# Tuning a nanobody against carbamate kinase

Target, carbamate kinase: MLEGVAAVIDKDYASSLLARALGADLLLISTAVECAYRNFGRPEQEPLRTITASEGDQLIREGHFAAGSMLPKIRASIEFVRANGGIAIITDPPNITRALRGETGTRIIPD

Starting nanobody, numbered sequentially like the target: QVQLVESGGGLVQAGDSLRLSCAASGRLSDKYIVAWFRQAPGKEREFVAAIFMSDGDTYYADSVRGRFTISKDNAKNTVNLRMNSLKSEDTAIYYCAAQRLTEITKLRGDGFDGYWGQGTQVTVSS

A model of the two together, with the target as the first chain:
């Protein structure tokens, strides 16, 4: 739901187009997966496209992320976004420029 | 080790065009983002434009979109900024910078963490 709404709303105003041509600081995390997922490791897992820092906190509380891998990355992203007012992006190396254009990856944005 | 040298700055009139060049003395692999920043007197340094060496993807600050074009020339190992329809507000020292993408990369609008040129002055008279 959140990903679908954000994707539709943001298509003409891609939320990340290199952190809107660096009007906001950007944290890029390059990892083994294209994006973060809710319900990771379960049949109902779904990709996360855009979430707020508060939504990220809630997903952490609900146990959606693997503790030894994605969880620290989501936490670091939330901390960055709250401290800097910028955007964090999580993706894998082949998709870096697509994610920076807002076409894939997971974006963590301010509340 | 990479050294960056800007050239092409000068004094022009509003409405004119100017082309800046950033020559790299070392190899910029596909893992680099190259950008132009500028700093006007009394103001903070600001982002102008960037290009990814991997695929040539480009990004522009809103203030220059549609007027400036960043491009790369792999044969000459240069990154160029063509500036059209110049305004007095474009008066600044223009810097070329290159940052390597790593597993965790912070990109800032006031500057890259990497290699920097010494800058070239662009002055636009009204």
């Amino acid at each position: 739901m959140l990903e679908g709404v954000a994707a539709v709303i943001d298509k003409d105003y891609a939320s990340s187009l290199l952190a809107r041509a660096l009007g906001a600081d950007l944290l890029l995390i390059s990892t083994a997966v294209e994006c973060a997922y809710r319900n990771f490791g379960r049949p109902e897992q779904e990709p996360l496209r855009t979430i707020t820092a508060s939504e990220g906190d809630q997903l952490i509380r609900e146990g959606h992320f693997a503790a030894g891998s994605m969880l620290p990355k989501i936490r670091a992203s939330i901390e960055f976004v709250r401290a800097n007012g910028g955007i964090a992006i999580i993706t894998d190396p082949p998709n870096i420029t697509r994610a920076l254009r807002g076409e894939t990856g997971t974006r963590i944005i301010p509340d | 080790q990479v050294q960056l040298v800007e050239s092409g700055g000068g004094l022009v009139q509003a409405g004119d065009s100017l082309r800046l060049s950033c020559a790299a003395s070392g190899r910029l692999s596909d893992k680099y983002i190259v950008a132009w920043f500028r700093q006007a007197p009394g103001k903070e340094r600001e982002f102008v434009a960037a290009i990814f060496m991997s695929d040539g993807d480009t990004y522009y600050a809103d203030s220059v979109r549609g007027r400036f074009t960043i491009s790369k020339d792999n044969a000459k190992n240069t990154v160029n900024l063509r500036m059209n329809s110049l305004k007095s507000e474009d008066t600044a020292i223009y810097y070329c910078a290159a940052q390597r993408l790593t597993e965790i990369t912070k990109l800032r609008g006031d500057g890259f963490d990497g290699y920097w040129g010494q800058g070239t002055q662009v002055t636009v008279s009204s």

All structures and binding effects here are computed predictions, with no experimental measurements behind them.

## 1. D57->S and K106->S

Q: What happens with serine at position 57 in the nanobody's CDR2 and 106 in its CDR3?

A: The mutant is expected to be a much weaker binder than the starting design, which remains the template for further substitutions. D57 forms a salt bridge with target R101, and K106 rests against target F80. Serine has neither the charge for the first job nor the reach for the second, so either loss could matter. No reliable binding pose emerges.

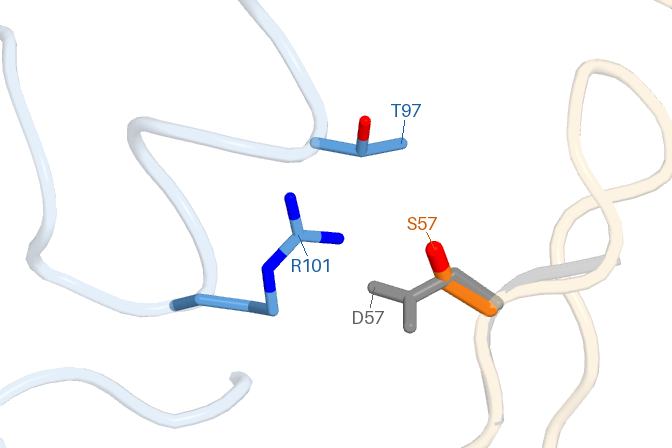
D57->S near target T97 and R101, overlaid on the template pose, with the old side chain gray, the new one orange and target residues blue. Here and below, any dashes link polar atoms that lie close in one sampled model; the discussion ignores those that don't recur across predictions.

## 2. D57->E and T105->V

Q: How does a longer acid in CDR2 fare alongside valine in CDR3?

A: A much weaker binder is expected. Glutamate keeps the charge that pairs with target R101 but places it farther out. T105 hydrogen-bonds to target L28, backbone to backbone, and valine keeps its shape without the hydroxyl. With no dependable pose, it is unclear which change is costly.

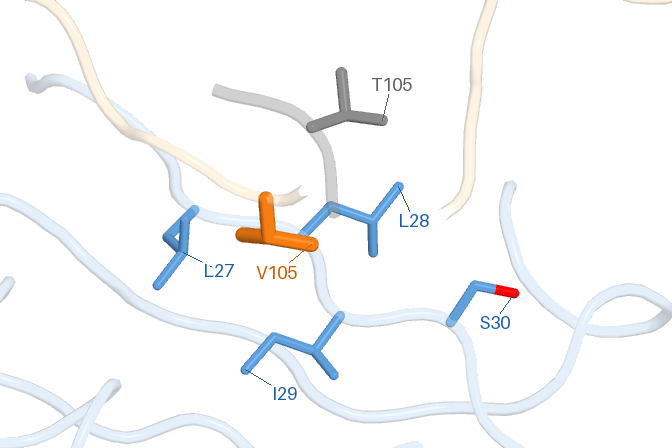
T105->V overlaid on the template pose, beside target L27 through S30.

## 3. F52->W and F112->M

Q: What if one phenylalanine grows and another turns flexible?

A: This pair is expected to make a far weaker binder. F52 in CDR2 sits against target T97 and L100, while F112 in CDR3 only grazes target L22. Tryptophan needs more room, and methionine may support the loop less well than a ring, but the mutant's pose is too uncertain to check.

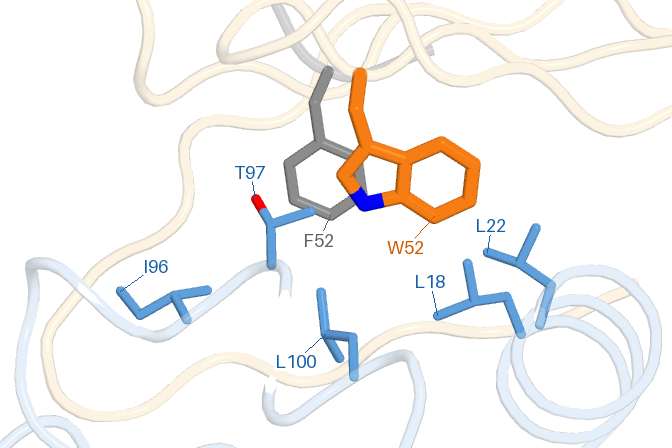
F52->W with target I96, T97 and L100.

## 4. I104->V and T105->I

Q: What comes of changing two neighboring branched side chains in CDR3?

A: We expect a much weaker binder, and its placement is unresolved. In the template, I104 brushes target L27 and L28, and T105 bonds to the L28 backbone. Valine and isoleucine both suit an extended strand, so strand preference alone seems insufficient here.

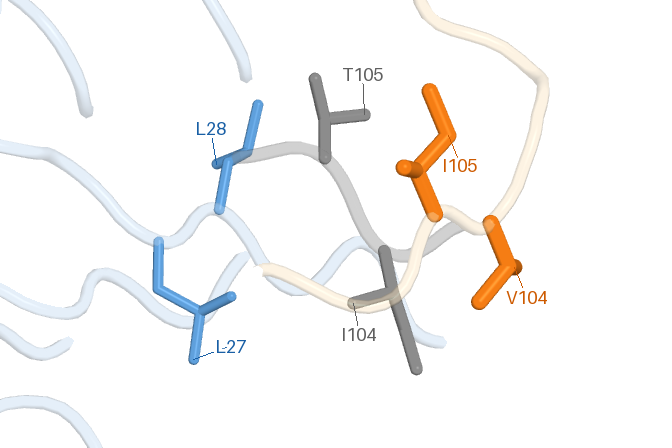
I104->V and T105->I overlaid on the template pose, near target L27 and L28.

## 5. S54->L and Y59->W

Q: What does extra bulk do in CDR2?

A: The expected result is a far weaker binder. S54 has no lasting contact with the target, whereas Y59 lies against target L17, L18 and R101. Tryptophan might crowd that site, and leucine might be left exposed, though there is no trustworthy pose to confirm either idea.

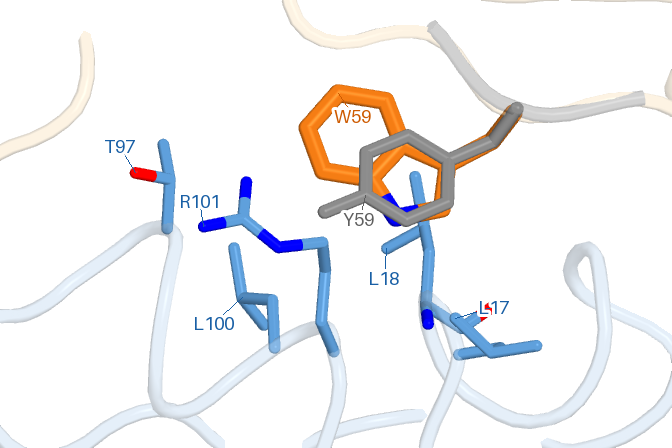
Y59->W overlaid on the template pose, with target L17, L18 and R101.

## 6. G109->R and D110->N

Q: How does a more positive CDR3 fare?

A: This mutant is expected to be a stronger binder and becomes the template. G109 only skims target L22 and D25. Arginine lies along L22, G23 and A24, hydrogen-bonds to D25 through its backbone and forms a salt bridge with it. Nanobody L107 also gains packing against target L28, while D57 loses its packing against R101.

Neither D110 nor N110 holds a steady contact. Arginine is the more visible contributor, but removing a negative charge near this acidic spot could help too.

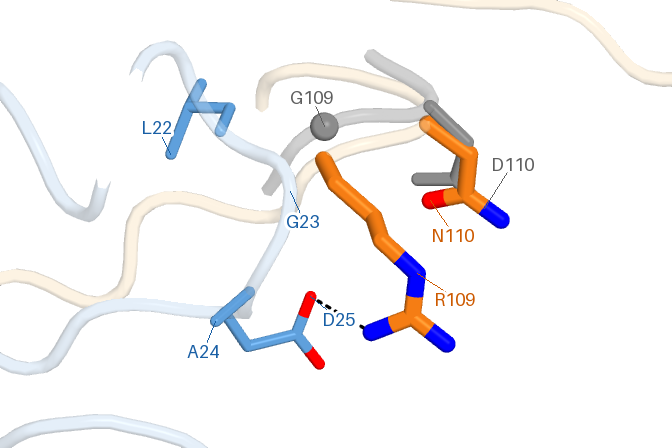
G109->R and D110->N beside target L22 through D25.

## 7. T102->S and K106->I

Q: What about a smaller residue at 102 and a hydrophobic one at 106 in CDR3?

A: A stronger binder is expected, and both substitutions join the template. S102 grazes target S30 as threonine did. I106 takes over lysine's contact with target F80, where an uncharged, branched side chain plausibly suits the aromatic ring better. Nanobody Y59 and L107 lose packing on target L100 and L28, respectively, so the contacts alone do not explain the gain.

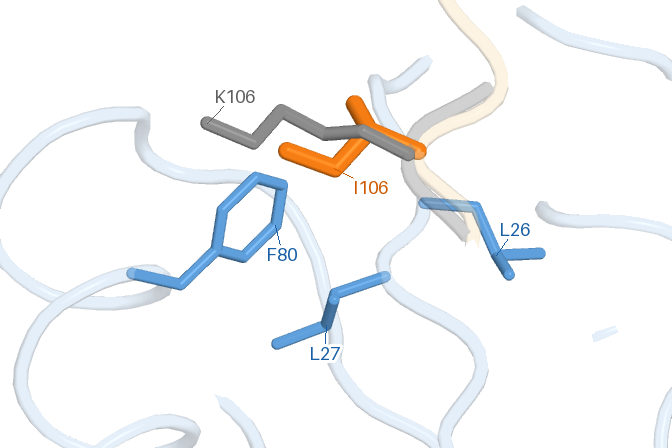
K106->I with target L26, L27 and F80.

## 8. L101->M and T105->Y

Q: How does CDR3 respond to methionine and tyrosine?

A: The mutant is expected to be a much weaker binder. In the current template, nanobody L101 makes only glancing contact with target L28, and T105 pairs with that residue's backbone. A large ring may be hard to fit beside the paired strands, although no convincing pose is available to show it.

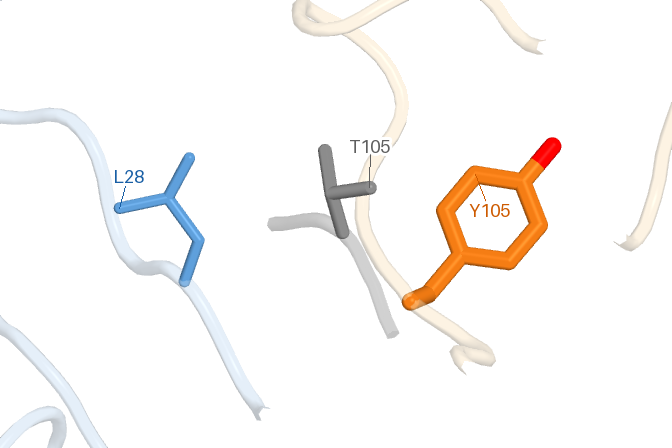
T105->Y overlaid on the template pose, next to target L28.

## 9. M53->W and Y59->F

Q: What follows from adding a ring at 53 and removing a hydroxyl at 59 in CDR2?

A: Together they are expected to give a stronger binder, which becomes the new template. F59 keeps tyrosine's contacts with target L17, L18 and R101 and adds L100. The backbone of neighboring nanobody T58 gains a hydrogen bond to R101. A plain phenyl ring probably suits this leucine-rich patch. Position 53 has no steady target contact before or after, but an indirect contribution from tryptophan remains possible.

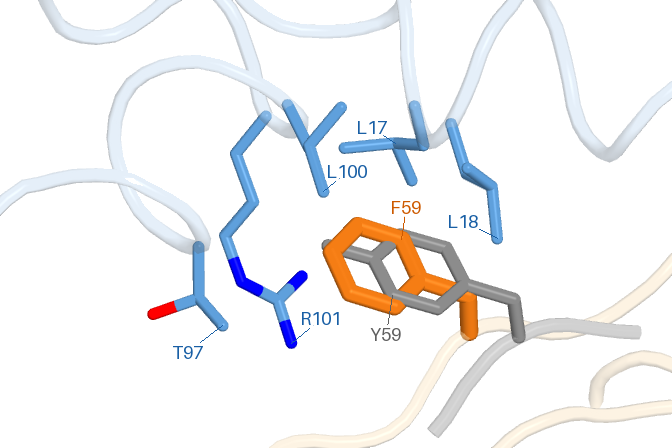
Y59->F among target L17, L18, L100 and R101.

## 10. D57->T and F59->V

Q: What if CDR2 carries small branched residues at 57 and 59?

A: We expect a far weaker binder. T57 still touches target T97, but a hydrogen bond replaces the salt bridge to R101. V59 hardly reaches target L18 and A19, leaving the ring's leucine patch largely uncovered. The nanobody shifts, and T58 loses its bond to R101. In the framework, F47 leaves target A21 and D62 loses a salt bridge with target R20.

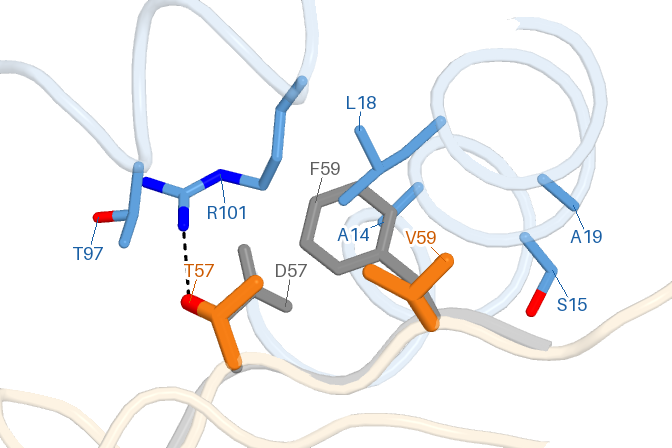
D57->T and F59->V near target L18, A19, T97 and R101, with the template overlaid on the new pose.

## 11. F59->D and I104->Y

Q: How does an acid in CDR2 combine with an aromatic in CDR3?

A: The combination is expected to be a much weaker binder. D59 touches target L18 and hydrogen-bonds to its backbone, but gives up L17, L100 and R101. Y104 packs against target I29, where isoleucine only brushed L27 and L28. The framework contacts with target A21 and R20 disappear. A charge among leucines is probably a poor trade for the ring.

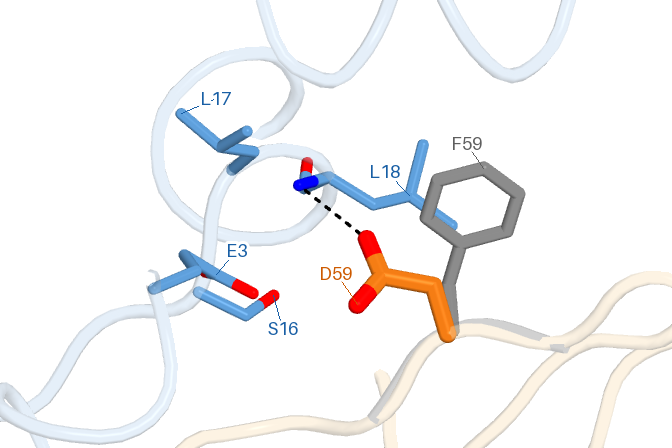
F59->D near target S16, L17 and L18, with the template overlaid on the new pose.

## 12. F59->Y and R109->G

Q: What happens when positions 59 and 109 return to their starting residues?

A: A much weaker binder than the template is expected. Y59 contacts target L18 and L22 instead of the full patch covered by F59. G109 makes backbone hydrogen bonds with target A24 and D25 but lacks arginine's packing along L22 to A24. Nanobody T58, F47 and D62 lose their contacts with target R101, A21 and R20, respectively. Since W53 and N110 are still present, this supports a role for F59, R109 or both.

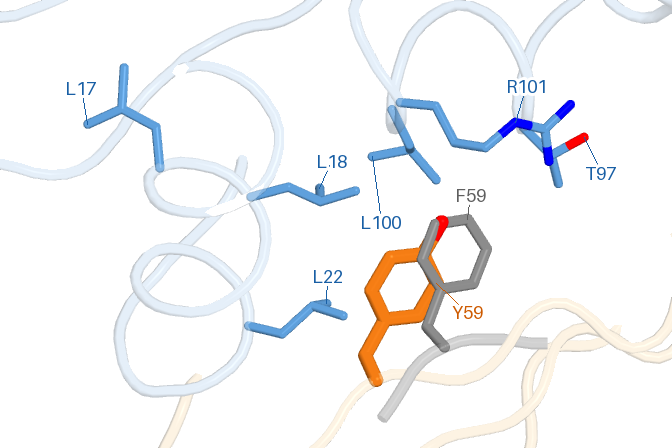
F59->Y with target L17, L18, L22, L100 and R101.

## 13. F52->L and D55->G

Q: What is the effect of trimming two CDR2 side chains?

A: The outcome is expected to be a far weaker binder. L52 still contacts target T97 and L100, but G55 loses aspartate's hydrogen bond and packing with T97. Nanobody T58 also lets go of target R101, and F59 of L17. Losing the polar anchor and shrinking the ring may loosen the whole loop.

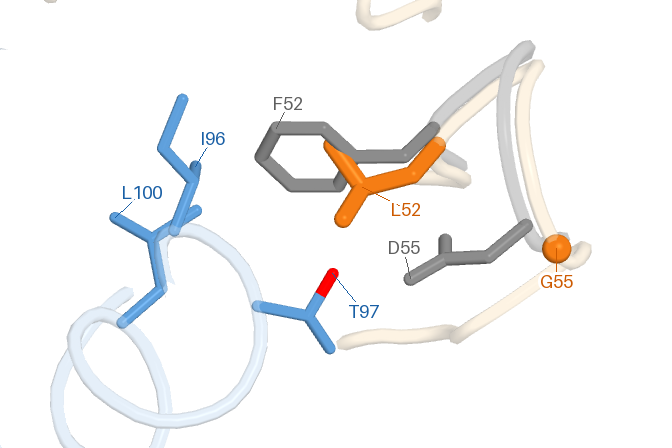
F52->L and D55->G beside target I96, T97 and L100.

## 14. L101->F and R109->D

Q: How does CDR3 fare with a new ring and a reversed charge?

A: This mutant is expected to be a much weaker binder. Nanobody L101 only grazes target I96 in this template, while F101 packs against target L28. D109 replaces arginine's contacts along target L22 to D25 with a negative charge close to D25, where repulsion is likely. The pose moves, and nanobody R108 loses its packing on D25 as well.

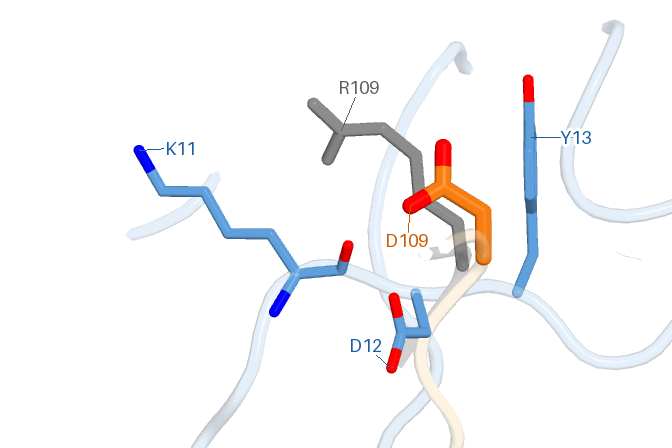
R109->D with target K11, D12 and Y13, the template overlaid on the new pose.

## 15. D55->G and L107->N

Q: What about glycine in CDR2 with asparagine in CDR3?

A: We expect a much weaker binder, with no clear docking position. Glycine removes the side chain that hydrogen-bonds to target T97. L107 pairs with the backbone of target L26. Asparagine could do so in principle, but it favors strands less and brings a polar group into hydrophobic surroundings.

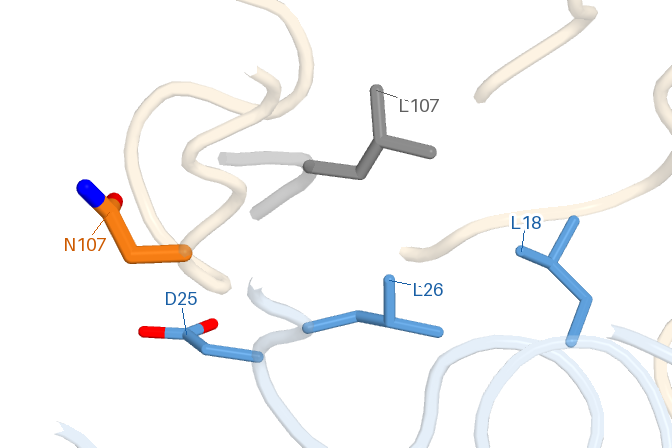
L107->N overlaid on the template pose, near target L18, D25 and L26.

## 16. T105->M and L107->Y

Q: What do larger side chains do along the CDR3 strand?

A: They are expected to yield a far weaker binder. T105 and L107 make backbone hydrogen bonds to target L28 and L26, respectively. Such pairing fixes where side chains point, so extra bulk may have nowhere to go. The mutant's own contacts cannot be predicted reliably.

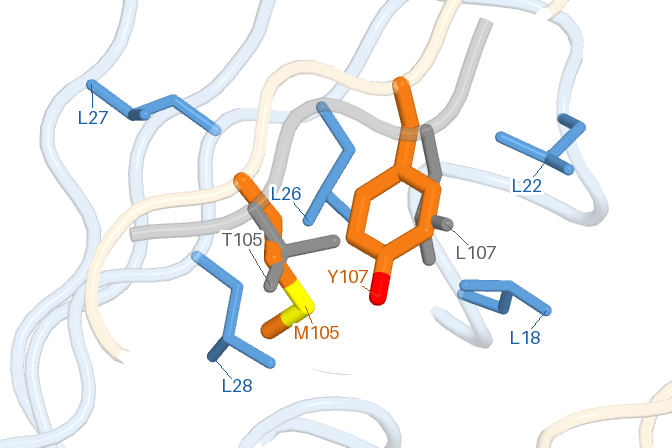
T105->M and L107->Y overlaid on the template pose, with target L22 and L26 through L28.

## 17. T105->G and I106->V

Q: What do smaller side chains do on the same strand?

A: A much weaker binder is expected. G105 retains the backbone bond to target L28, V106 still meets target F80, and nanobody I104 gains contact with target I29. These contacts do not account for the drop. Glycine may make the strand too flexible, and valine offers F80 less surface.

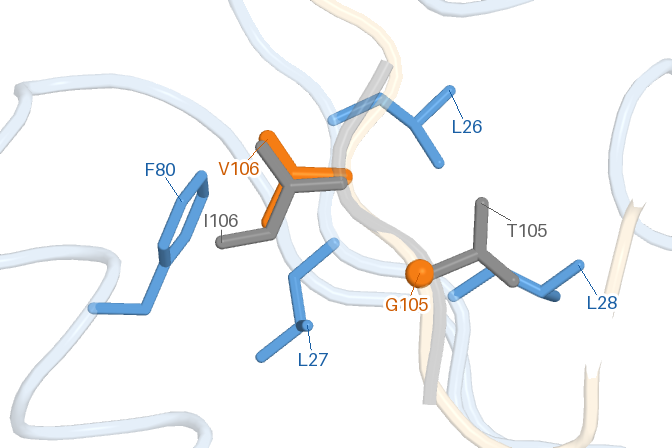
T105->G and I106->V beside target L26 through L28 and F80.

## 18. F52->W and I106->V

Q: How does a larger CDR2 ring combine with valine in CDR3?

A: The mutant is expected to be a weaker binder. W52 adds target I96 to phenylalanine's contacts with T97 and L100, V106 stays on target F80, and nanobody F112 now packs against target L22. The added contacts leave the loss unexplained. It is milder than in mutant 17, which shares V106, hinting that G105 was costly there.

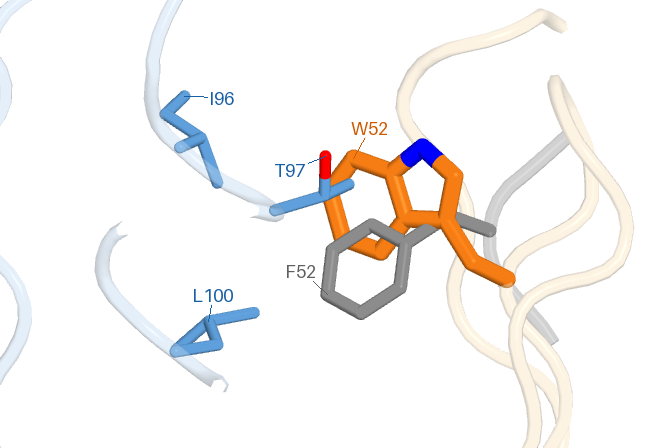
F52->W against target I96, T97 and L100.

## 19. F52->W and T58->S

Q: What if that tryptophan is paired with serine in CDR2?

A: We expect a weaker binder, so the template stays. W52 again covers target I96, T97 and L100, and nanobody F112 reaches target L22. S58 only brushes target R101, losing the backbone hydrogen bond that T58 makes. Every mutant with W52 falls behind, suggesting that phenylalanine fits better, although tryptophan is never tested alone.

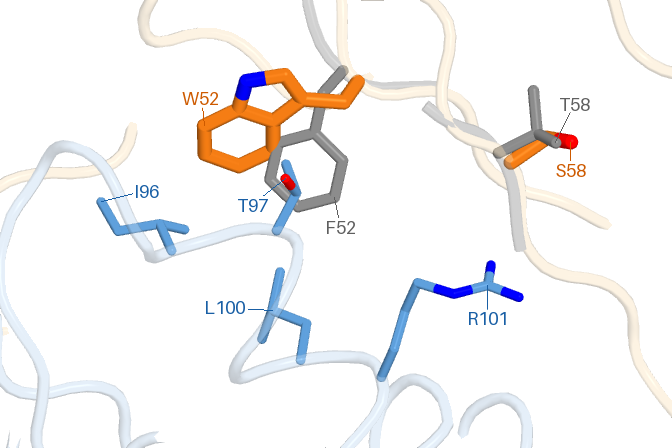
F52->W and T58->S with target I96, T97, L100 and R101.

## The resulting design

Mutant 9 is the best design overall, carrying M53->W, Y59->F, T102->S, K106->I, G109->R and D110->N. Its interface is predicted with confidence, and it is expected to be a much stronger binder than the starting nanobody.

Final sequence: QVQLVESGGGLVQAGDSLRLSCAASGRLSDKYIVAWFRQAPGKEREFVAAIFWSDGDTFYADSVRGRFTISKDNAKNTVNLRMNSLKSEDTAIYYCAAQRLSEITILRRNGFDGYWGQGTQVTVSS

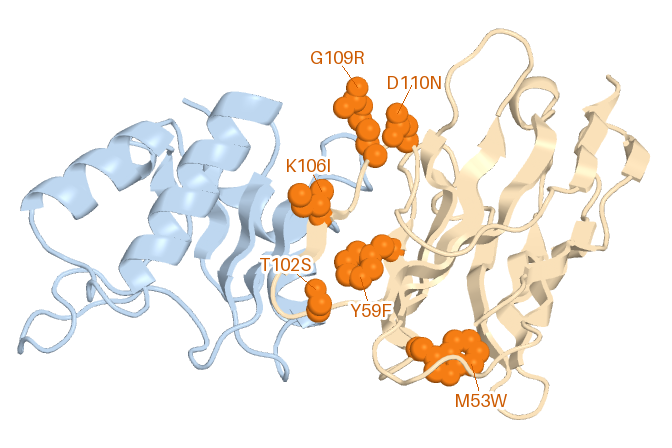
The final complex, with the target pale blue, the nanobody pale orange and side chains that differ from the start as orange spheres.

## What this target wants

Substitutions always come in pairs here, so preferences at single positions are inferences.

In CDR3, the predictions favor a strand in which E103, T105 and L107 pair with the backbones of target S30, L28 and L26. Keep threonine at 105, where every replacement accompanies a large predicted loss, and leucine at 107. Hydrophobic I106 suits target F80, while R108 supplies a salt bridge to target D25 and R109 lies along the adjoining loop.

In CDR2, they favor phenylalanine at 52 against target T97 and L100, and at 59 against target L17, L18, L100 and R101. Aspartates at 55 and 57 provide polar anchors to T97 and R101, supported by the T58 backbone. Framework F47 covers target A21 and L22, and D62 pairs with target R20.

The predictions disfavor an acid at 109, a small or charged residue at 59, tryptophan at either phenylalanine site in CDR2, and removal of the aspartate anchors. They also caution against glycine or extra bulk at 105 and 107 where tried, and against assuming that more contacts mean a better design.